The target is the bacterial small ribosomal subunit protein uS8: MSMQDPIADMLTRIRNGQAANKAAVTMPSSKLKVAIANVLKEEGFIEDFKVEGDTKPELELTLKYFQGKSCCRKHSACQPPRSAHL

The starting binder is a nanobody, numbered sequentially along its chain: QVQLQESGGGLVQPGGSLRLSCAASGFTSEYDLMYWVRQAPEKGLEWVSTIFSKYGATYYKDSVKGRFTVSRDNAKNTLYLQMNSLKPEDAAQYYCAKIDGSYDSSGHPVSMETYRGQGTQVTVSS

Predicted structure:
């Protein structure tokens, strides 16, 4: 039985936006979602987030991409391991 | 295998207390957060409380602040929800849930998975 879970929904929106190569995703804001967004930013899952709007605030998450990029902080090779994804 | 098992639900009078437990097993993540959601009859799923494992920070739905306390015993990998001053509106099936994350060798996250248990029933009757 599938149950709607706002945190699971948030993560699904992030994953779907990344699969579609979107720059950002938006959703209705809440205190919990902002707390999770802050942790995701600190842990490197997203680039940034912001809350906009007064009456019905919206949470915008700026998506972060790792595919095919050099950027590994401690590695000379900057692409993700292919075996870890197959 | 990954499992979440809730327990501690039951029947309580208004103003009473219950302590819910959620034993987690089969997880290998370096990072997680655990949370409680609930579902009352004919209503949608409602978030109740969250605890982040890395920082220990806790968050609560406004209507339960001061009455509910979420905590975690890392040695037992068990999540708790202490519910005091229970009201009829708190009656629901309570679910434990977890987000499991992993990192690559450079410290970047590579996956996030969500898990949810079968729930435990809390009934508040006068």
């Amino acid at each position: 039985m599938s149950m709607q879970d706002p945190i699971a929904d948030m993560l699904t929106r992030i994953r779907n936006g990344q699969a579609a190569n979107k720059a950002a995703v938006t959703m209705p804001s809440s205190k919990l979602k902002v707390a999770i967004a802050n942790v995701l930013k600190e842990e490197g899952f997203i680039e940034d987030f912001k809350v906009e709007g007064d009456t019905k605030p919206e949470l915008e998450l700026t998506l972060k991409y790792f595919q095919g990029k050099s950027c590994c902080r401690k590695h000379s090779a900057c692409q993700p391991p292919r075996s870890a994804h197959l | 295998q990954v499992q979440l098992q809730e327990s501690g639900g039951g029947l309580v009078q208004p103003g009473g207390s219950l302590r819910l437990s959620c034993a987690a097993s089969g997880f290998t993540s370096e990072y997680d957060l655990m949370y409680w959601v609930r579902q009352a009859p004919e209503k949608g799923l409602e978030w109740v409380s969250t605890i982040f494992s890395k920082y220990g920070a806790t968050y609560y739905k406004d209507s339960v602040k001061g009455r509910f306390t979420v905590s975690r015993d890392n040695a037992k990998n068990t999540l708790y929800l202490q519910m005091n001053s229970l009201k009829p509106e708190d009656a629901a099936q309570y679910y434990c849930a977890k987000i499991d994350g992993s990192y690559d060798s450079s410290g970047h996250p590579v996956s996030m998975e969500t898990y949810r248990g079968q729930g435990t029933q809390v009934t508040v009757s006068s």

The site is largely helical, with a hydrophobic surface formed by target Ile7, Leu11, Leu32, Ala35, Ile36, Val39, Leu40 and Phe45, bordered by acidic Asp5, Glu42 and Glu43. All three binding loops of the nanobody (CDR1 to CDR3) reach it. Every structure and binding outcome here comes from computation, not experiment. Each trial makes replacements in the baseline, the best binder so far, and is compared with it.

## Trial 1

What happens with Lys54 to Asp and Ser106 to Val?

Prediction: The modelled interaction gets weaker. Lys54 in CDR2 forms a salt bridge with target Glu43, which Asp would probably repel, while Ser106 in CDR3 only grazes target Arg73. The variant cannot be placed reliably, so its contacts are unknown.

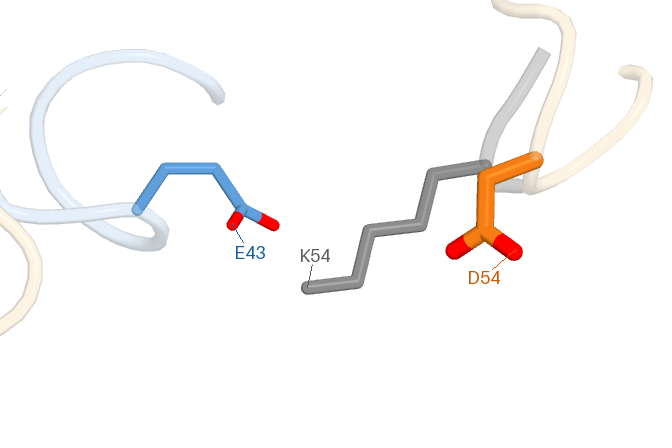
Lys54 to Asp is overlaid on the baseline pose near target Glu43, with the old side chain gray, the new one orange and the target blue. The close-ups each come from a single predicted structure, whose polar contacts are dashed; a bond that most other predictions lack is treated as absent in the text.

## Trial 2

How do Leu33 to Ile, Ser53 to Glu and Ile99 to Asp fare?

Prediction: They are expected to reduce affinity, and the pose becomes uncertain. In the baseline, Leu33 meets target Ile36, Ser53 has no steady partner, and Ile99 in CDR3 rests against target Ile7 and Leu11. Burying a charge there may be costly.

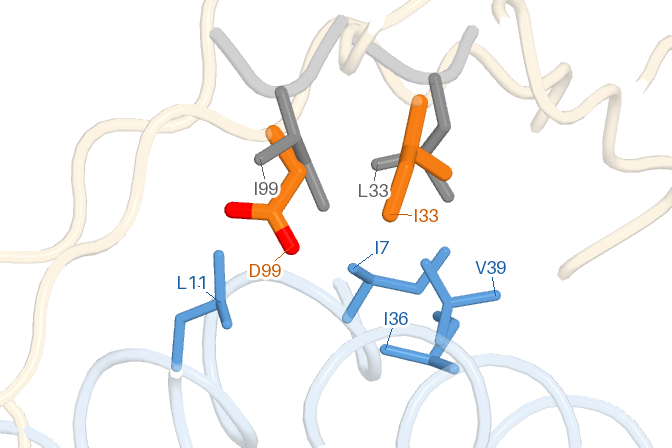
Ile99 to Asp and Leu33 to Ile are overlaid on the baseline pose with target Ile7, Leu11, Ile36 and Val39.

## Trial 3

What about Tyr31 to Ile with Ile99 to Asp?

Prediction: This variant is less likely to bind, by the model, and has no dependable pose. Tyr31 in CDR1 originally lies against target Val39 and Glu43. Suspicion again falls on binder Asp99, although neither replacement is tested alone.

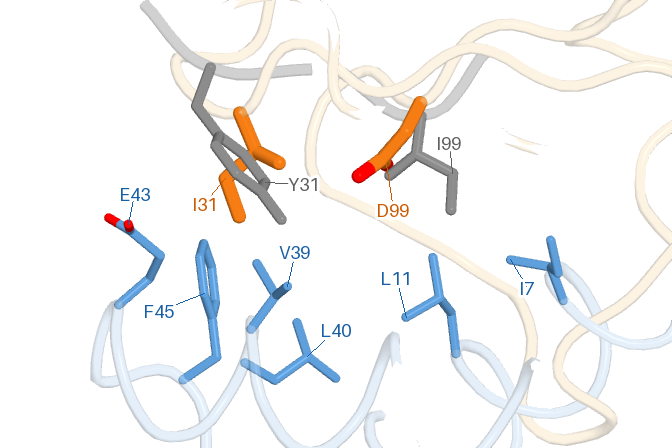
Ile99 to Asp and Tyr31 to Ile are overlaid on the baseline pose with target Ile7, Leu11, Val39 and Glu43.

## Trial 4

What follows from Lys54 to Gly and Tyr59 to Gly?

Prediction: The pair is predicted to be deleterious. Glycine can supply neither the salt bridge to target Glu43 nor Tyr59's contact with target Ala35, and it may loosen CDR2. The new pose is unresolved.

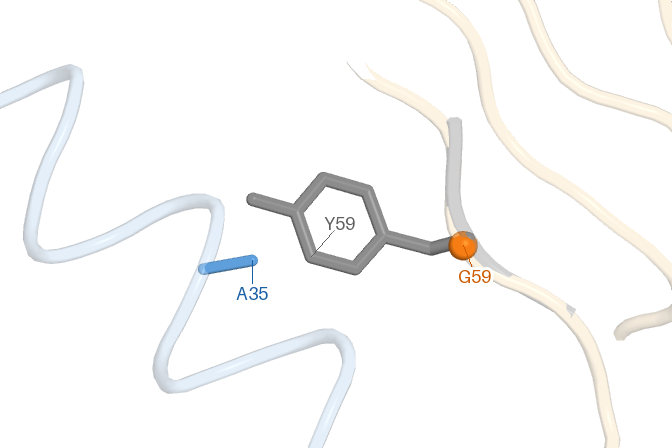
Tyr59 to Gly is overlaid on the baseline pose beside target Ala35.

## Trial 5

What do Ser105 to His, His108 to Trp and Thr114 to Arg do in CDR3?

Prediction: They are predicted to be neutral and are not kept. Position 108 trades target Phe66 for Lys64 and Cys72. Position 114 leaves target Leu11 for Ala8 and a salt bridge with Asp5, while 105 stays free. The exchanges may cancel out.

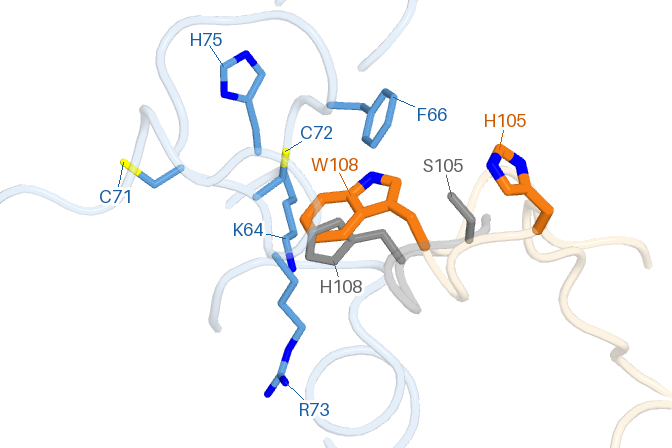
His108 to Trp and Ser105 to His appear with target Lys64, Phe66 and Cys72.

## Trial 6

How about Gly107 to Leu, His108 to Ala and Ser111 to Arg?

Prediction: Affinity is expected to fall, and no trustworthy pose emerges. Ala removes the ring that meets target Phe66. Gly107 has no steady contact and Ser111 only brushes target Phe45, so larger residues might disturb CDR3's shape.

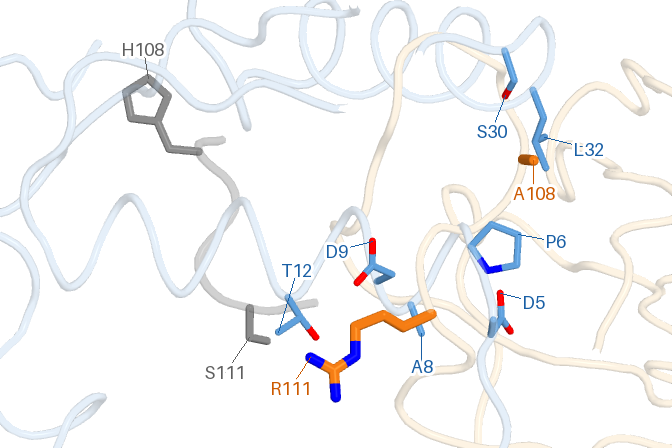
His108 to Ala and Ser111 to Arg are overlaid on the baseline pose, with target residues including Asp5, Pro6 and Asp9.

## Trial 7

What comes of Leu33 to Asp and Ser105 to Lys?

Prediction: The modelled interaction weakens, leaving the binder's placement unclear. Ser105 has no regular partner, so the likelier cause is a carboxylate in CDR1 where Leu33 meets hydrophobic target Ile36.

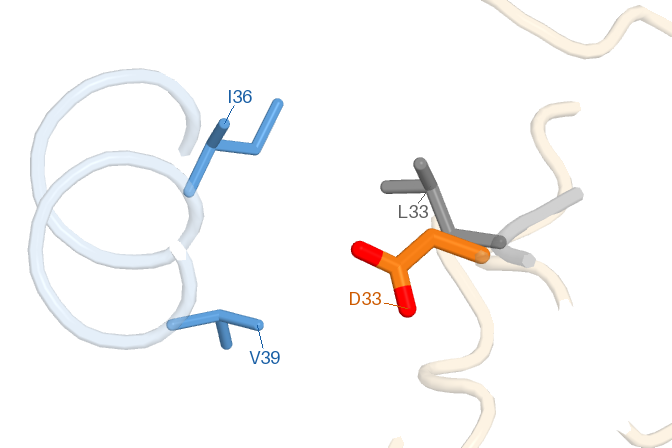
Leu33 to Asp is overlaid on the baseline pose with target Ile36 and Val39.

## Trial 8

Do Thr50 to Met, Ile99 to Phe and Ser106 to Asp change anything?

Prediction: Expected affinity is about the same, and the baseline stays. Met50 reaches target Ile36, where Thr only skims Ile7 and Leu32. Phe99 keeps target Leu11 but loses Ile7, and position 106 remains peripheral. The binder shifts, apparently trading contacts evenly.

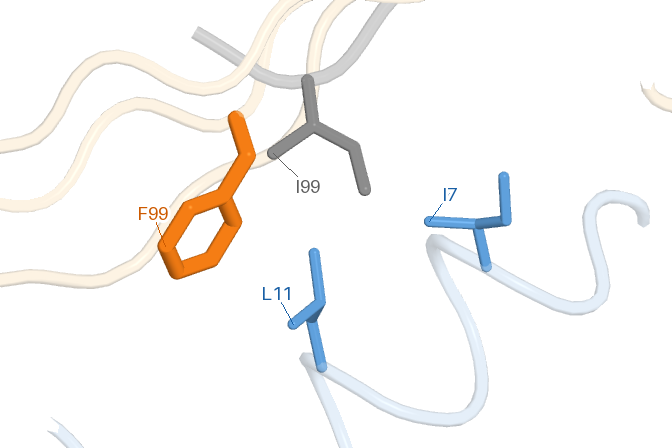
Ile99 to Phe is shown with target Ile7 and Leu11.

## Trial 9

What is the effect of Ser102 to Pro and Ser105 to Asp?

Prediction: The pair is predicted to be neutral and is set aside. Position 102 loses a faint touch on target Phe45, and 105 stays unengaged. A shift also separates binder His108 from target Phe66, suggesting that contact is dispensable.

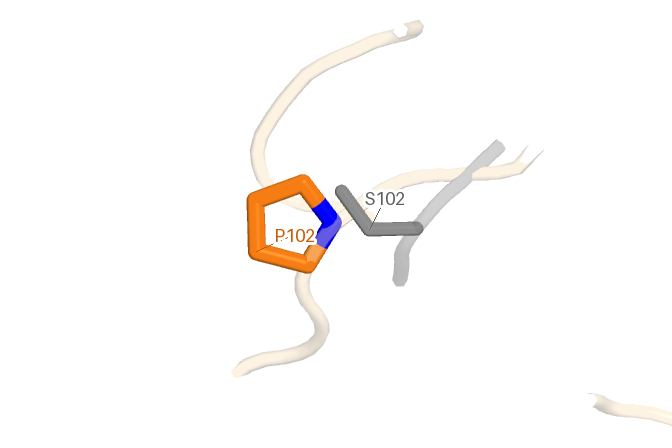
Ser102 to Pro is shown with no target residue close enough to draw.

## Trial 10

Where do Glu30 to Gly, Leu33 to Ile and Phe52 to Ile lead?

Prediction: The modelled interaction gets stronger, and all three enter the baseline. Ile33 adds target Val39 to Ile36, while Ile52 in CDR2 keeps target Ala35 but gives up Ile36 and Val39. In the shifted pose, binder Lys54 forms a salt bridge with target Glu42, and binder Tyr55 hydrogen-bonds to target Asn38. Position 30 makes no steady contact either way. The smaller residue at 52 may let CDR2 settle differently, but no replacement is isolated.

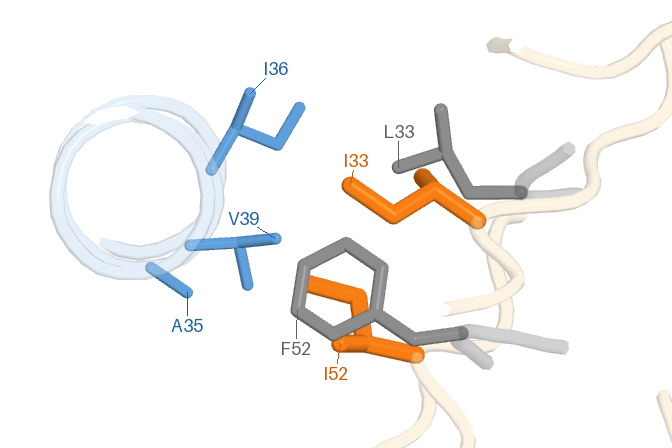
Phe52 to Ile and Leu33 to Ile appear with target Ala35, Ile36 and Val39.

## Trial 11

How do Thr50 to Leu and Thr114 to Val compare?

Prediction: Binding is about as likely, by the model, so neither is kept. Position 50 adds target Ile7 and Ile36 to Leu32, and 114 moves from target Ala8 to Leu11 as the pose shifts. The contacts do not explain why the extra packing brings no gain.

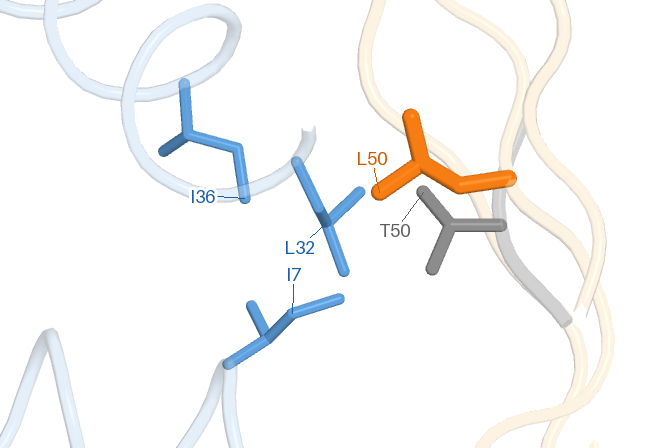
Thr50 to Leu is shown with target Ile7, Leu32 and Ile36.

## Trial 12

What happens with Tyr35 to Asn and Ser102 to Met?

Prediction: The modelled interaction holds level, and the baseline stands. Asn35 in CDR1 keeps target Ile7 but loses the hydrogen bond to Asp5, while 102 still only grazes target Phe45. After a shift, a hydrogen bond from binder Tyr103 to target Glu43 may compensate.

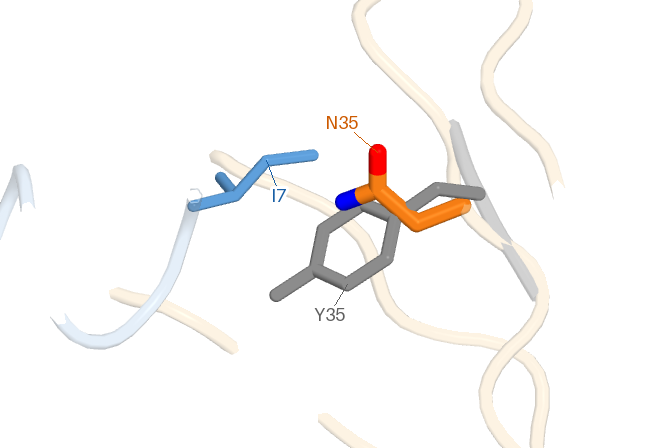
Tyr35 to Asn appears beside target Ile7, with the old binder overlaid on the new pose.

## Trial 13

What do Ile52 to Val and Tyr55 to Trp do in CDR2?

Prediction: They are predicted to be deleterious. Val52 loses target Ala35 and merely brushes Val39 and Glu43. Trp55 loses tyrosine's hydrogen bond to target Asn38 and its contact with Val39. The pose shifts, also parting binder Trp47 from target Pro6 and binder Tyr59 from target Leu32, so the cost may be spread widely.

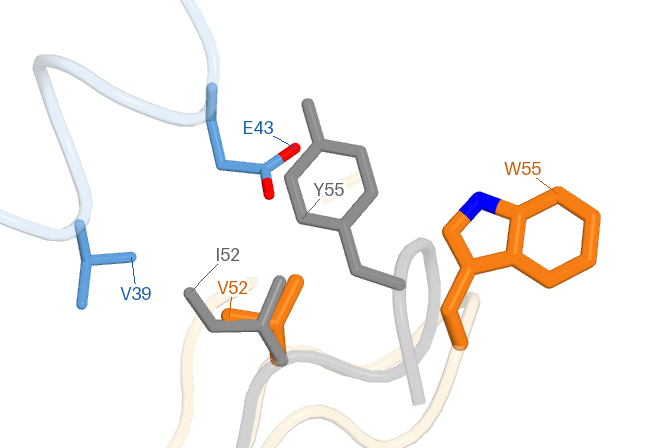
Tyr55 to Trp and Ile52 to Val appear with target Val39 and Glu43, the old binder overlaid on the new pose.

## Trial 14

What about Tyr31 to Ile with Pro109 to Arg?

Prediction: The pair is expected to enhance affinity and joins the baseline. Ile31 gives up a hydrogen bond to target Glu43 but stays against it and reaches hydrophobic Leu40 and Phe45. Arg109 keeps target Phe45, adds Gly44 and hydrogen-bonds to the Glu43 backbone. Binder Ile52 also gains target Val39. Either replacement could be responsible, and Asp99 now looks the likelier culprit in trial 3.

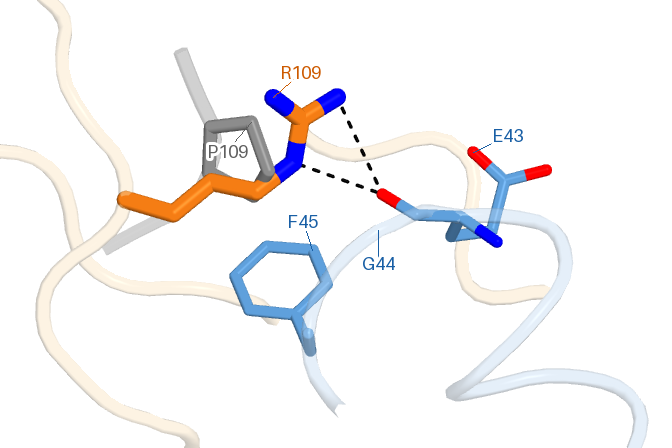
Pro109 to Arg is shown with target Glu43, Gly44 and Phe45.

## Trial 15

How do Ile99 to Asp, Arg109 to Pro and Thr114 to Gly fare?

Prediction: The variant is far less likely to bind, by the model, and cannot be positioned reliably. Pro cannot make arginine's hydrogen bond, and Gly removes the side chain beside target Ala8. Asp again puts charge where target Ile7 and Leu11 meet the binder, a plausible main cause.

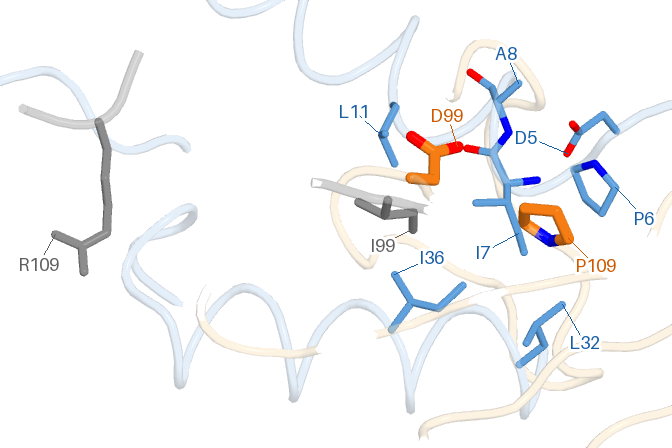
Arg109 to Pro and Ile99 to Asp are overlaid on the baseline pose, with target residues including Ile7, Ala8 and Leu11.

## Trial 16

What follows from Tyr55 to Asn, Asp104 to Tyr and His108 to Asn?

Prediction: The set is predicted to be neutral and is not adopted. Position 55 loses hydrogen bonds to target Asn38 and Glu42, 104 loses a salt bridge with target Lys69, and 108 leaves target Phe66. None finds a steady new partner, so the contacts leave this outcome unexplained.

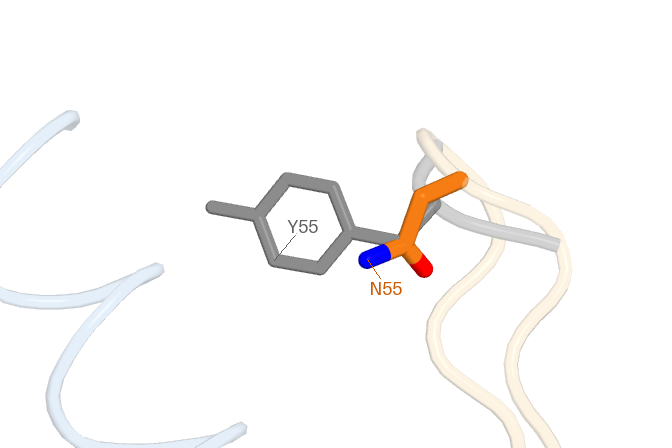
Tyr55 to Asn is shown with the old binder overlaid on the new pose and no target residue near enough to draw.

## Trial 17

What comes of Arg109 to Pro with Glu113 to Phe?

Prediction: The pair is predicted to be beneficial and is kept. Pro109 loses the backbone hydrogen bond but retains target Gly44 and Phe45. Where Glu113 hardly reaches target Leu11, Phe lies against target Arg15, Gln79, Pro80, Pro81 and Leu86. Aromatic rings suit proline and arginine surfaces, so this packing probably drives the gain, though it is not tested alone.

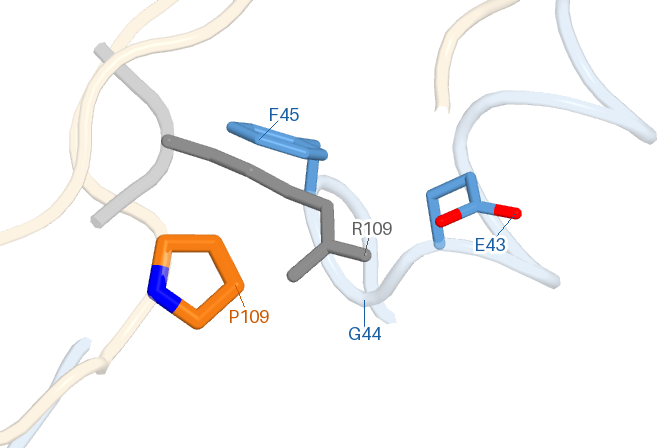
Arg109 to Pro is shown with target Glu43, Gly44 and Phe45.

## The resulting design

Trial 17 gives the best design overall: QVQLQESGGGLVQPGGSLRLSCAASGFTSGIDIMYWVRQAPEKGLEWVSTIISKYGATYYKDSVKGRFTVSRDNAKNTLYLQMNSLKPEDAAQYYCAKIDGSYDSSGHPVSMFTYRGQGTQVTVSS

It carries Glu30 to Gly, Tyr31 to Ile, Leu33 to Ile, Phe52 to Ile and Glu113 to Phe. Its modelled interaction is far stronger than the start's, and its interface is predicted with confidence.

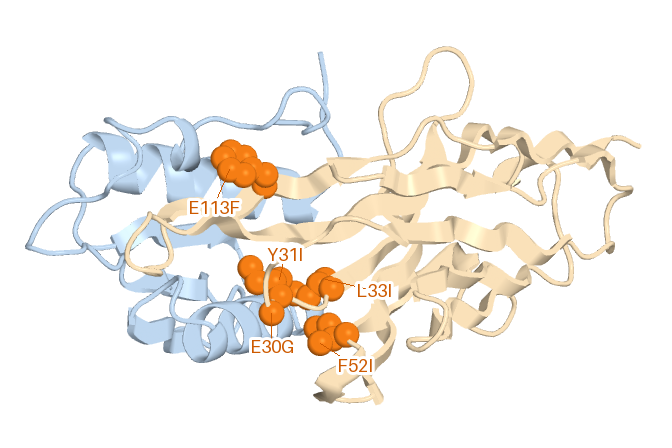
The final complex shows the target in pale blue and the binder in pale orange, with side chains that differ from the start as orange spheres.

## What the target wants

The predictions favor aliphatic side chains against the target's helices: binder Ile31, Ile33 and Ile52 over target Ala35, Ile36, Val39 and Leu40, and binder Ile99 against target Ile7 and Leu11. In CDR3, the favored design also sets hydrophobic Met112, never varied, against target Leu11, Ile14, Leu40 and Phe45, and aromatic Phe113 beside target Arg15, Pro80 and Pro81.

At the polar rim, binder Lys54 pairs with target Glu43. Binder Tyr35 and Tyr55 supply hydrogen bonds, although variants with Asn at either hold level. Binder positions 50 and 102 also appear tolerant, and 109 accepts Pro or Arg.

The predictions argue against Asp at binder positions 33 and 99, Asp or Gly at 54, Gly at 59, Val52 combined with Trp55, and Leu107 combined with Ala108 and Arg111. Each warning rests on replacements made together, and the most consistent is to keep negative charge away from target Ile7 and Leu11.